The target was a putative beta-ketothiolase beta subunit from Nitrososphaerota.

Target sequence: MGRCMMMSISREEFVAKLKEGKVLLYRCRRCNNLQLATIVFCRKCNSDEFEVVEEKGEGKVVTFTILYVPPEGYEKYAPYGWAVVRLDSGVNISGFIDVKSAKDLPLNSRVKIVDYDGRGIVLKAEDNTSNSNSSSNSK

Starting antibody Fv, numbered sequentially along each chain: VH: EVKLVESGEGLVKPGGSLKLSCAASGFTFSKYDMSWVRQTPEKRLDWVAYISPSGSVTYYADTVKGRFTISRDNARNTLYLQMSSLKSEDTAMYYCTRIGSRGFLIRFDVWGTGTTVTVSS VL: DIVMTQSQKFMSTSVGDRVSVTCKASQNVASFLAWYQQKSGQSPKVVIYSADNRYSGVPDRFTGSGSGTDFTLTISNVQSEDLAEYFCHQYLNYPYTFGGGTKLEIK

Co-folded model of the target and the binder:
Amino acid sequence: MGRCMMMSISREEFVAKLKEGKVLLYRCRRCNNLQLATIVFCRKCNSDEFEVVEEKGEGKVVTFTILYVPPEGYEKYAPYGWAVVRLDSGVNISGFIDVKSAKDLPLNSRVKIVDYDGRGIVLKAEDNTSNSNSSSNSK
Amino acid sequence: EVKLVESGEGLVKPGGSLKLSCAASGFTFSKYDMSWVRQTPEKRLDWVAYISPSGSVTYYADTVKGRFTISRDNARNTLYLQMSSLKSEDTAMYYCTRIGSRGFLIRFDVWGTGTTVTVSS
Amino acid sequence: DIVMTQSQKFMSTSVGDRVSVTCKASQNVASFLAWYQQKSGQSPKVVIYSADNRYSGVPDRFTGSGSGTDFTLTISNVQSEDLAEYFCHQYLNYPYTFGGGTKLEIK
Repeated sequence: MGRCMMMSISREEFVAKLKEGKVLLYRCRRCNNLQLATIVFCRKCNSDEFEVVEEKGEGKVVTFTILYVPPEGYEKYAPYGWAVVRLDSGVNISGFIDVKSAKDLPLNSRVKIVDYDGRGIVLKAEDNTSNSNSSSNSK
Repeated sequence: EVKLVESGEGLVKPGGSLKLSCAASGFTFSKYDMSWVRQTPEKRLDWVAYISPSGSVTYYADTVKGRFTISRDNARNTLYLQMSSLKSEDTAMYYCTRIGSRGFLIRFDVWGTGTTVTVSS
Repeated sequence: DIVMTQSQKFMSTSVGDRVSVTCKASQNVASFLAWYQQKSGQSPKVVIYSADNRYSGVPDRFTGSGSGTDFTLTISNVQSEDLAEYFCHQYLNYPYTFGGGTKLEIK
């Protein structure tokens, strides 16, 4: 007998959206909780009934670390950052970020997903919006 | 061609009841979340109610909770809204809406033609 | 409830112009925002979903932008058929709410 679990989003679909700077989420039909589309039971109410939604991969740094001593085979990437980011929806992700010291990435810095490169999610700090006209839009 | 057609329009007095229907065609109705959205005479859009594909989960706007019941008959491809204890503020054009496909986040991607409910003494 | 505010009720423009319709959410709605177009006598139609994705068949002169609380629908090279009312809509949390609408008039 096959499993009664809902059919999951494929890894390929999930990664393809990350490369577009977007995150696929499961929204629980029963309690409206949001979670990554890689987790097949609702973490809040244990339902398996989900709607698939997507979010822009933008948020704020919750915490990060700088890796100066890389694992074997990763020497050319060091030093590199690893950050936990709270997306604007409240969902947490983590990934690599190209920063050289802790002061380059203050707490609550805005970051966005820019790629998925085989080792994981790649993050970039957002540039400050520098030149909004006072009456015009900014980004 | 995806289509939603509402019916059950009426003029009712306050405290009255009315049942709206929405006939769905051109898609696998049983696989889609559905909603009712209404538009007041002032053109304000108000979400009314939600129902999951199986019918097992429903949500209601606070203004209609306890008075309205959303239901569906997947064998007949039909969505329903049973309204009771109607108030003048329930006067609106009522739209049947389909909630969009997975991964693409289209909230109300198909709207019906609308059916009018008027609550007047 | 999350209040969606469209501060301009009416906007006038000319064919060929660029116009921006704004929408502000009372709380962070991330990118769970859609834009609907409603022409006189018709049902609303989705134009933009997930803040910046065009729905199938929507001309590329329609562009959505923003995240969090501040959102914009921009119509470049406005055409006469763009005469409509435009509504923003958040779908992060119930109750899902709409903006009050912005009616676009073409001179």

Structures and outcomes alike were computed rather than measured, with each effect drawn from a comparison of predicted interfaces.

## Step 1: VH 57, VL 52 and VL 94

Changing VH valine 57 to arginine, VL aspartate 52 to glutamine and VL tyrosine 94 to asparagine gave a large predicted loss in binding against the starting sequence. The variant could not be placed reliably. Previously, VH Val57 had rested against target Arg30, VL Tyr94 had touched target Asn32, and VL Asp52 had formed salt bridges with target Lys22 and Lys56. Charge repulsion and lost salt bridges were plausible causes, but no mutation was tested alone.

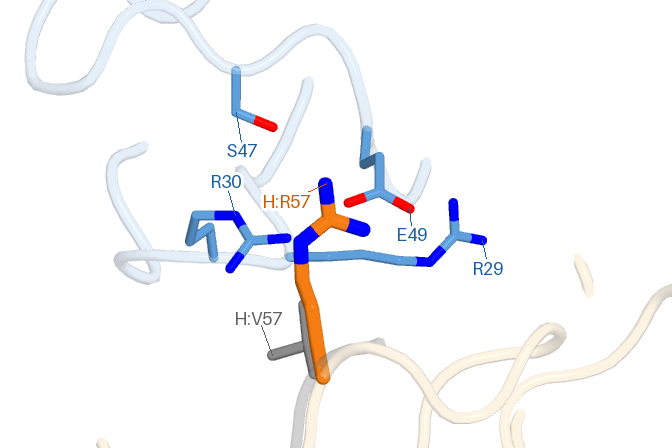
VH valine 57 to arginine, overlaid on the earlier pose, with the old side chain gray, the new one orange, and target Arg29, Arg30, Ser47 and Glu49 blue. Only one of the repeated predictions is pictured each time, with dashes for its possible hydrogen bonds; the text goes by what most predictions agree on, which may be fewer bonds.

## Step 2: VL 50

With VL serine 50 changed to aspartate, predicted binding deteriorated sharply. This CDR-L2 serine had only grazed target Glu54. The variant had no dependable pose, though repulsion between neighbouring carboxylates seemed a likely explanation.

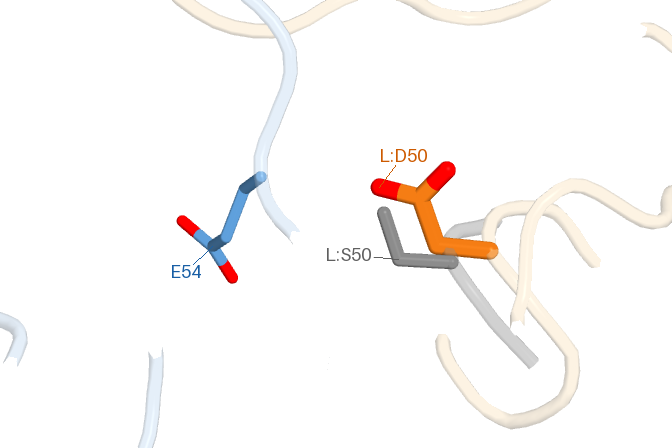
VL serine 50 to aspartate, with target Glu54.

## Step 3: VH 59

VH tyrosine 59 to histidine seemed to help modelled binding, and the variant became the parent sequence. In CDR-H2, the tyrosine had hydrogen-bonded to the backbone of target Arg29 and Arg30; the smaller histidine kept only the Arg29 bond. Elsewhere, VH Phe104 gained packing against target Lys17, while VH Arg102 lost its salt bridge to target Glu13. These exchanges did not clearly explain the gain.

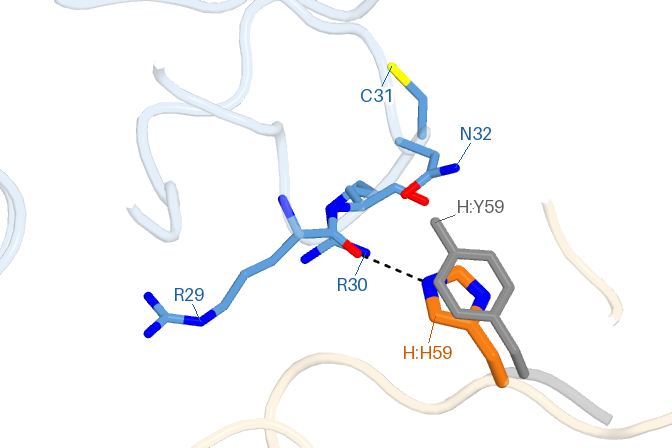
VH tyrosine 59 to histidine, with target Arg29, Arg30, Cys31 and Asn32.

## Step 4: VH 33

The VH aspartate 33 to alanine variant was expected to bind more weakly than the parent sequence. The CDR-H1 aspartate had formed a salt bridge with target Arg29, which alanine scarcely reached. That pairing apparently outweighed both relief from the like charge of target Glu51 and a new hydrogen bond from VH Tyr50 to target Arg29.

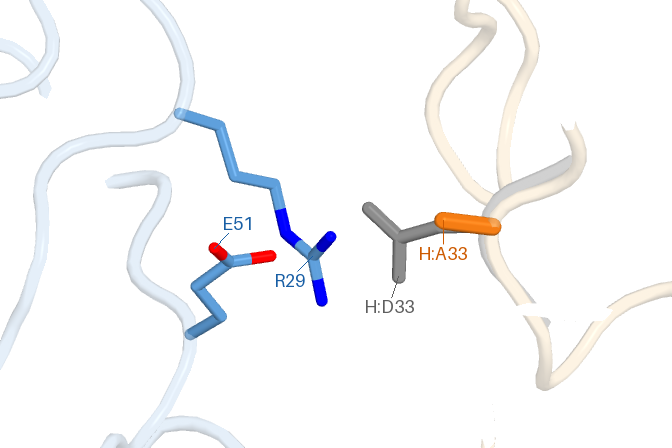
VH aspartate 33 to alanine, with target Arg29 and Glu51.

## Step 5: VH 59, VH 104 and VL 91

For VH histidine 59 to tryptophan, VH phenylalanine 104 to tryptophan and VL tyrosine 91 to proline, computed binding was much lower. VH Trp59 kept the bond to the backbone of target Arg29 and leaned on target Arg30. However, VH Phe104 in CDR-H3 had nestled among target Lys17, Leu24, Val52, Val53 and Glu54, where the larger tryptophan found no lasting contact.

VL Pro91 lost the backbone hydrogen bond to target Arg27. VL Phe32 also left target Leu34, and VL Asn53 lost its bonds to target Lys22 and Glu54. The damage could not be assigned to one mutation.

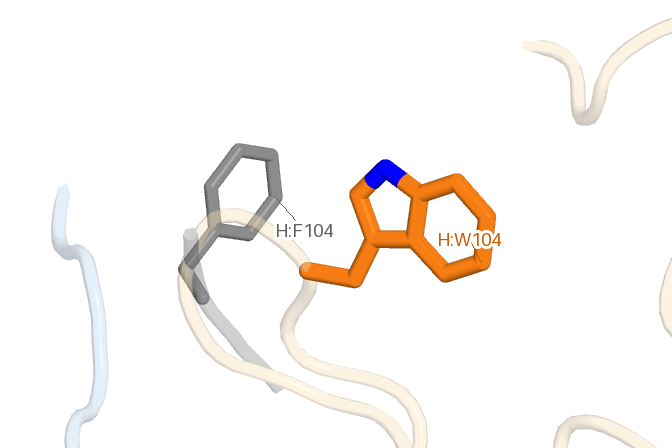
VH phenylalanine 104 to tryptophan, with the old binder overlaid on the new pose.

## Step 6: VH 105

VH leucine 105 to tyrosine appeared to boost predicted binding and was carried forward. Both residues made a main-chain hydrogen bond from CDR-H3 to Val52 in a target strand. Leucine had lain against target Val53, whereas tyrosine lay against target Glu51 and Val52 and hydrogen-bonded to target Arg29. A hydroxyl probably suited these charged surroundings better than hydrocarbon alone.

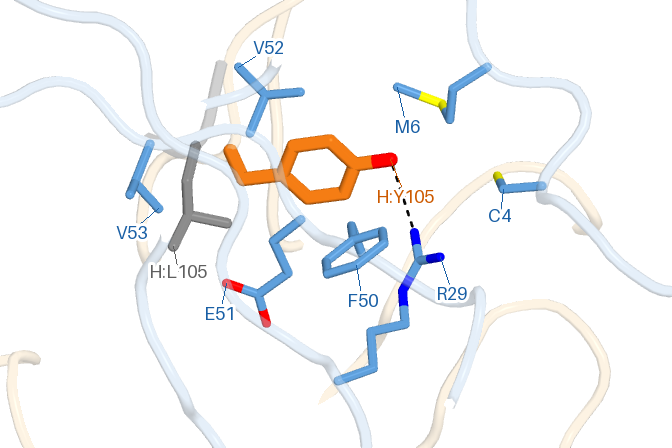
VH leucine 105 to tyrosine, with target residues including Arg29, Glu51, Val52 and Val53.

## Step 7: VL 31

The computed outcome for VL serine 31 to alanine was a large loss relative to the parent sequence. The CDR-L1 serine had touched target Lys56 and hydrogen-bonded to its backbone; alanine held no stable contact. VL Asn28 also lost its bond to the backbone of target Asp88, and packing disappeared between VL Phe32 and target Glu55 and between VH Tyr105 and target Val52. The serine hydroxyl may therefore have anchored a wider region.

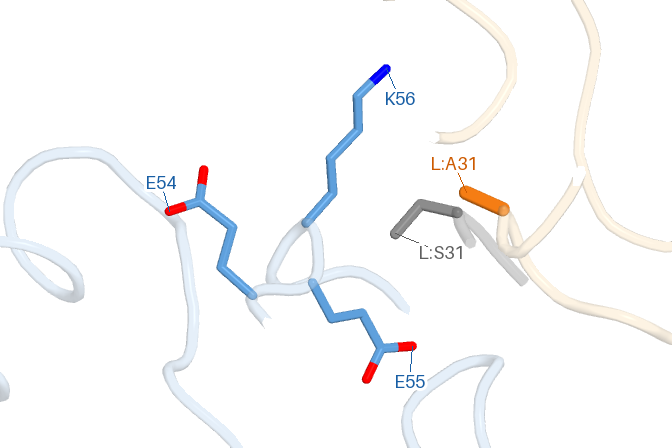
VL serine 31 to alanine, with target Glu54, Glu55 and Lys56.

## Step 8: VH 103, VH 105 and VL 50

With VH glycine 103 to serine, VH tyrosine 105 to threonine and VL serine 50 to glycine, predicted binding improved, and all three entered the parent sequence. VH Gly103 had merely brushed target Val52, while serine packed against and hydrogen-bonded to Glu13 in a target helix. VH Thr105 gave up target Arg29 but kept the main-chain pairing, adding hydrogen bonds to target Glu51 and the Val52 backbone.

VL Gly50 still skimmed target Lys56 but no longer Glu54. Small hydroxyl donors facing carboxylates offered a reasonable explanation, although the individual contributions remained unresolved.

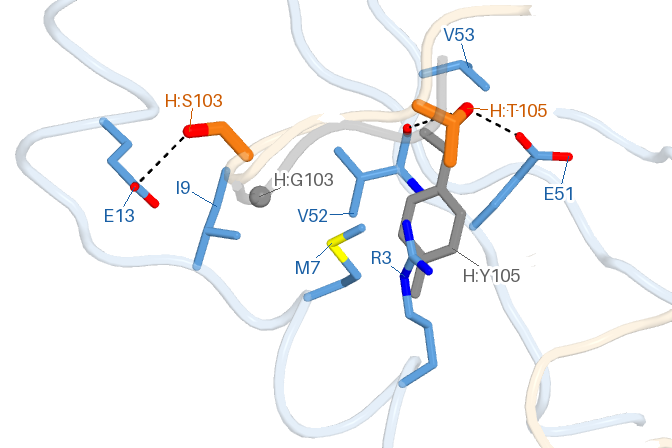
VH tyrosine 105 to threonine and glycine 103 to serine, with target residues including Glu13, Glu51 and Val52.

## Step 9: VH 59, VH 103 and VH 105

Together, VH histidine 59 to tyrosine, serine 103 to glycine and threonine 105 to aspartate seemed to hurt modelled binding badly. VH Tyr59 retained bonds to the backbone of target Arg29 and Arg30, both of which histidine now made, but lacked its packing against Arg30. VH Gly103 lost the bond to target Glu13, and VH Phe104 slipped off target Glu54.

VH Asp105 kept the main-chain pairing but put a negative charge beside target Glu51, where threonine had hydrogen-bonded. Repulsion probably added to the cost of the two reversions.

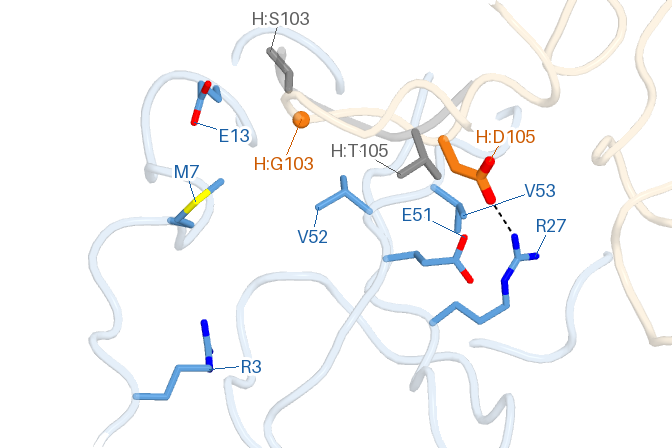
VH threonine 105 to aspartate and serine 103 to glycine, with target residues including Glu13, Glu51 and Val52.

## Step 10: VL 32, VL 49 and VL 96

The variant combining VL phenylalanine 32 to arginine, tyrosine 49 to asparagine and tyrosine 96 to asparagine was expected to bind far more weakly than the parent sequence. Its placement was uncertain. VL Phe32 had covered target Leu34, Val53 and Glu55, VL Tyr96 had hydrogen-bonded to target Asn32, and VL Tyr49 had been peripheral. Arginine may have been poorly suited to the partly hydrophobic patch, but three rings were removed at once.

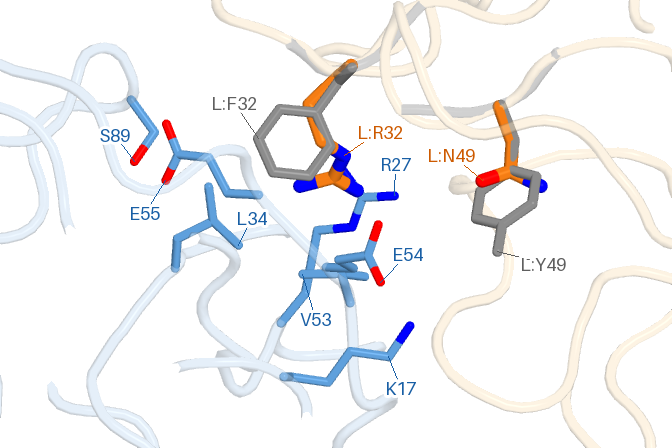
VL phenylalanine 32 to arginine and tyrosine 49 to asparagine, overlaid on the earlier pose, with target residues including Lys17, Leu34, Val53 and Glu54.

## Step 11: VL 49

For VL tyrosine 49 to phenylalanine, predicted binding held about steady, and the parent sequence was retained. This framework tyrosine had lightly touched target Lys17 and Glu54, and phenylalanine still grazed the latter. The hydroxyl apparently contributed little.

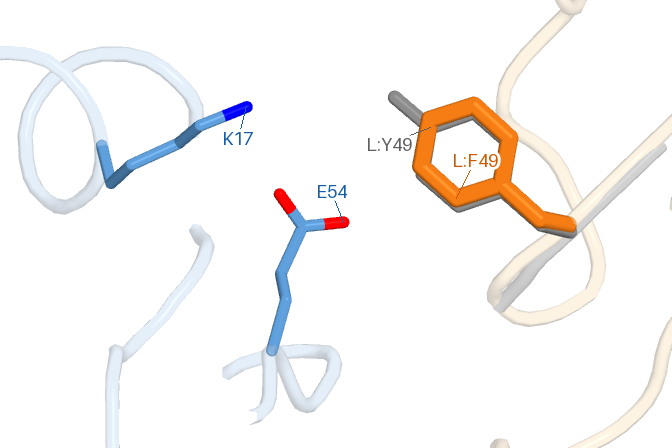
VL tyrosine 49 to phenylalanine, with target Lys17 and Glu54.

## Step 12: VL 31

VL serine 31 to lysine appeared to compromise computed binding severely. Lysine traded the serine's hold on target Lys56 for a salt bridge with target Asp88, and the pose shifted. VL Tyr96 gained a hydrogen bond to target Arg27, but VH Phe104 came away from target Lys17, Leu24 and Val52. Like alanine, lysine seemed unable to replace a short hydroxyl anchored to the target backbone.

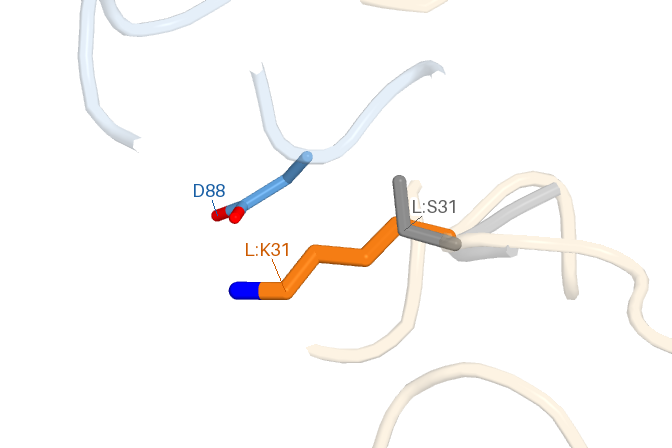
VL serine 31 to lysine, with target Asp88 and the old binder overlaid on the new pose.

## Step 13: VH 32

The predicted outcome for VH tyrosine 32 to phenylalanine was a wash, and the mutation was not kept. Neither ring made a persistent target contact from this CDR-H1 position, which probably explained the indifference.

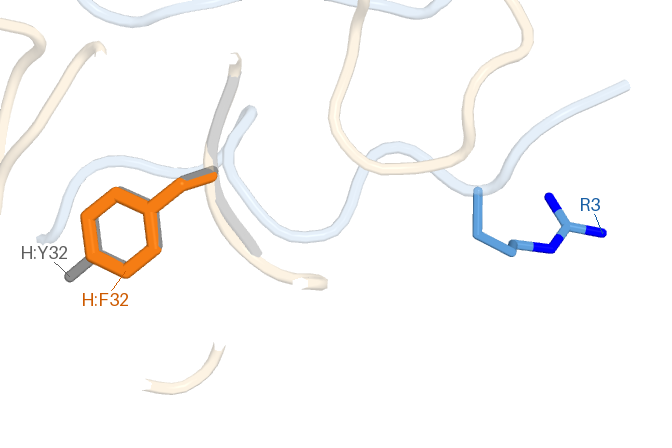
VH tyrosine 32 to phenylalanine, with target Arg3.

## Step 14: VH 107

With VH arginine 107 changed to glycine, modelled binding deteriorated. The CDR-H3 arginine had formed a salt bridge with target Glu51 despite lying near target Arg27. Glycine engaged neither, and VH Thr105 lost its packing against target Glu51. A new hydrogen bond from VL Asn93 to target Asn32 apparently did not compensate.

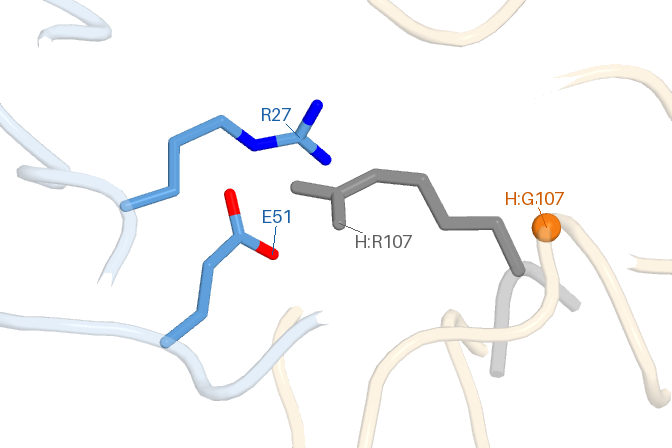
VH arginine 107 to glycine, with target Arg27 and Glu51.

## What the predictions favored

The best design came from step 8 and was predicted to bind far better than the start. It carried VH His59, Ser103 and Thr105, together with VL Gly50.

Final sequence: VH: EVKLVESGEGLVKPGGSLKLSCAASGFTFSKYDMSWVRQTPEKRLDWVAYISPSGSVTHYADTVKGRFTISRDNARNTLYLQMSSLKSEDTAMYYCTRIGSRSFTIRFDVWGTGTTVTVSS VL: DIVMTQSQKFMSTSVGDRVSVTCKASQNVASFLAWYQQKSGQSPKVVIYGADNRYSGVPDRFTGSGSGTDFTLTISNVQSEDLAEYFCHQYLNYPYTFGGGTKLEIK

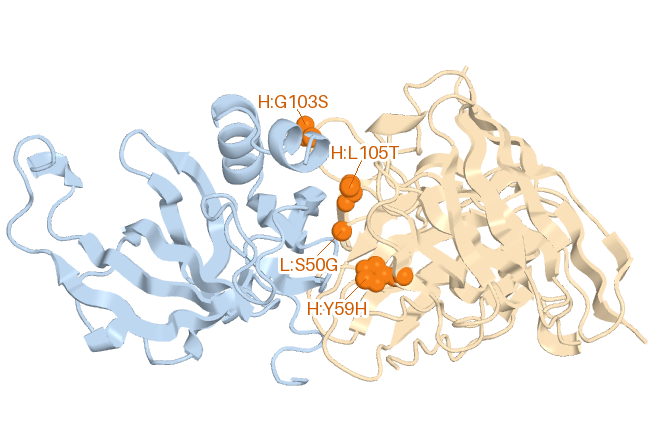
The final complex, with the target pale blue, the binder pale orange and the side chains differing from the start as orange spheres.

In VH, the predictions favored complementary charges, with Asp33 facing target Arg29 and Arg107 facing target Glu51, and histidine over tyrosine at position 59. The preferred CDR-H3 set Phe104 against target Leu24, Val52 and Val53, flanked by small hydroxyl residues bonding to target Glu13 and Glu51, although that evidence came from combined mutations.

In VL, the clearest preference was for Ser31, bonded to the backbone of target Lys56. Combined mutations also suggested keeping aromatic VL Phe32 over target Leu34 and Val53, acidic VL Asp52 beside target Lys22 and Lys56, and the CDR-L3 hydrogen bonds to target Arg27 and Asn32.

The hydroxyls of VH Tyr32 and VL Tyr49 appeared dispensable. The predictions argued against removing established salt bridges, replacing VL Ser31, or placing an acid beside a target glutamate at VL 50 and probably at VH 105.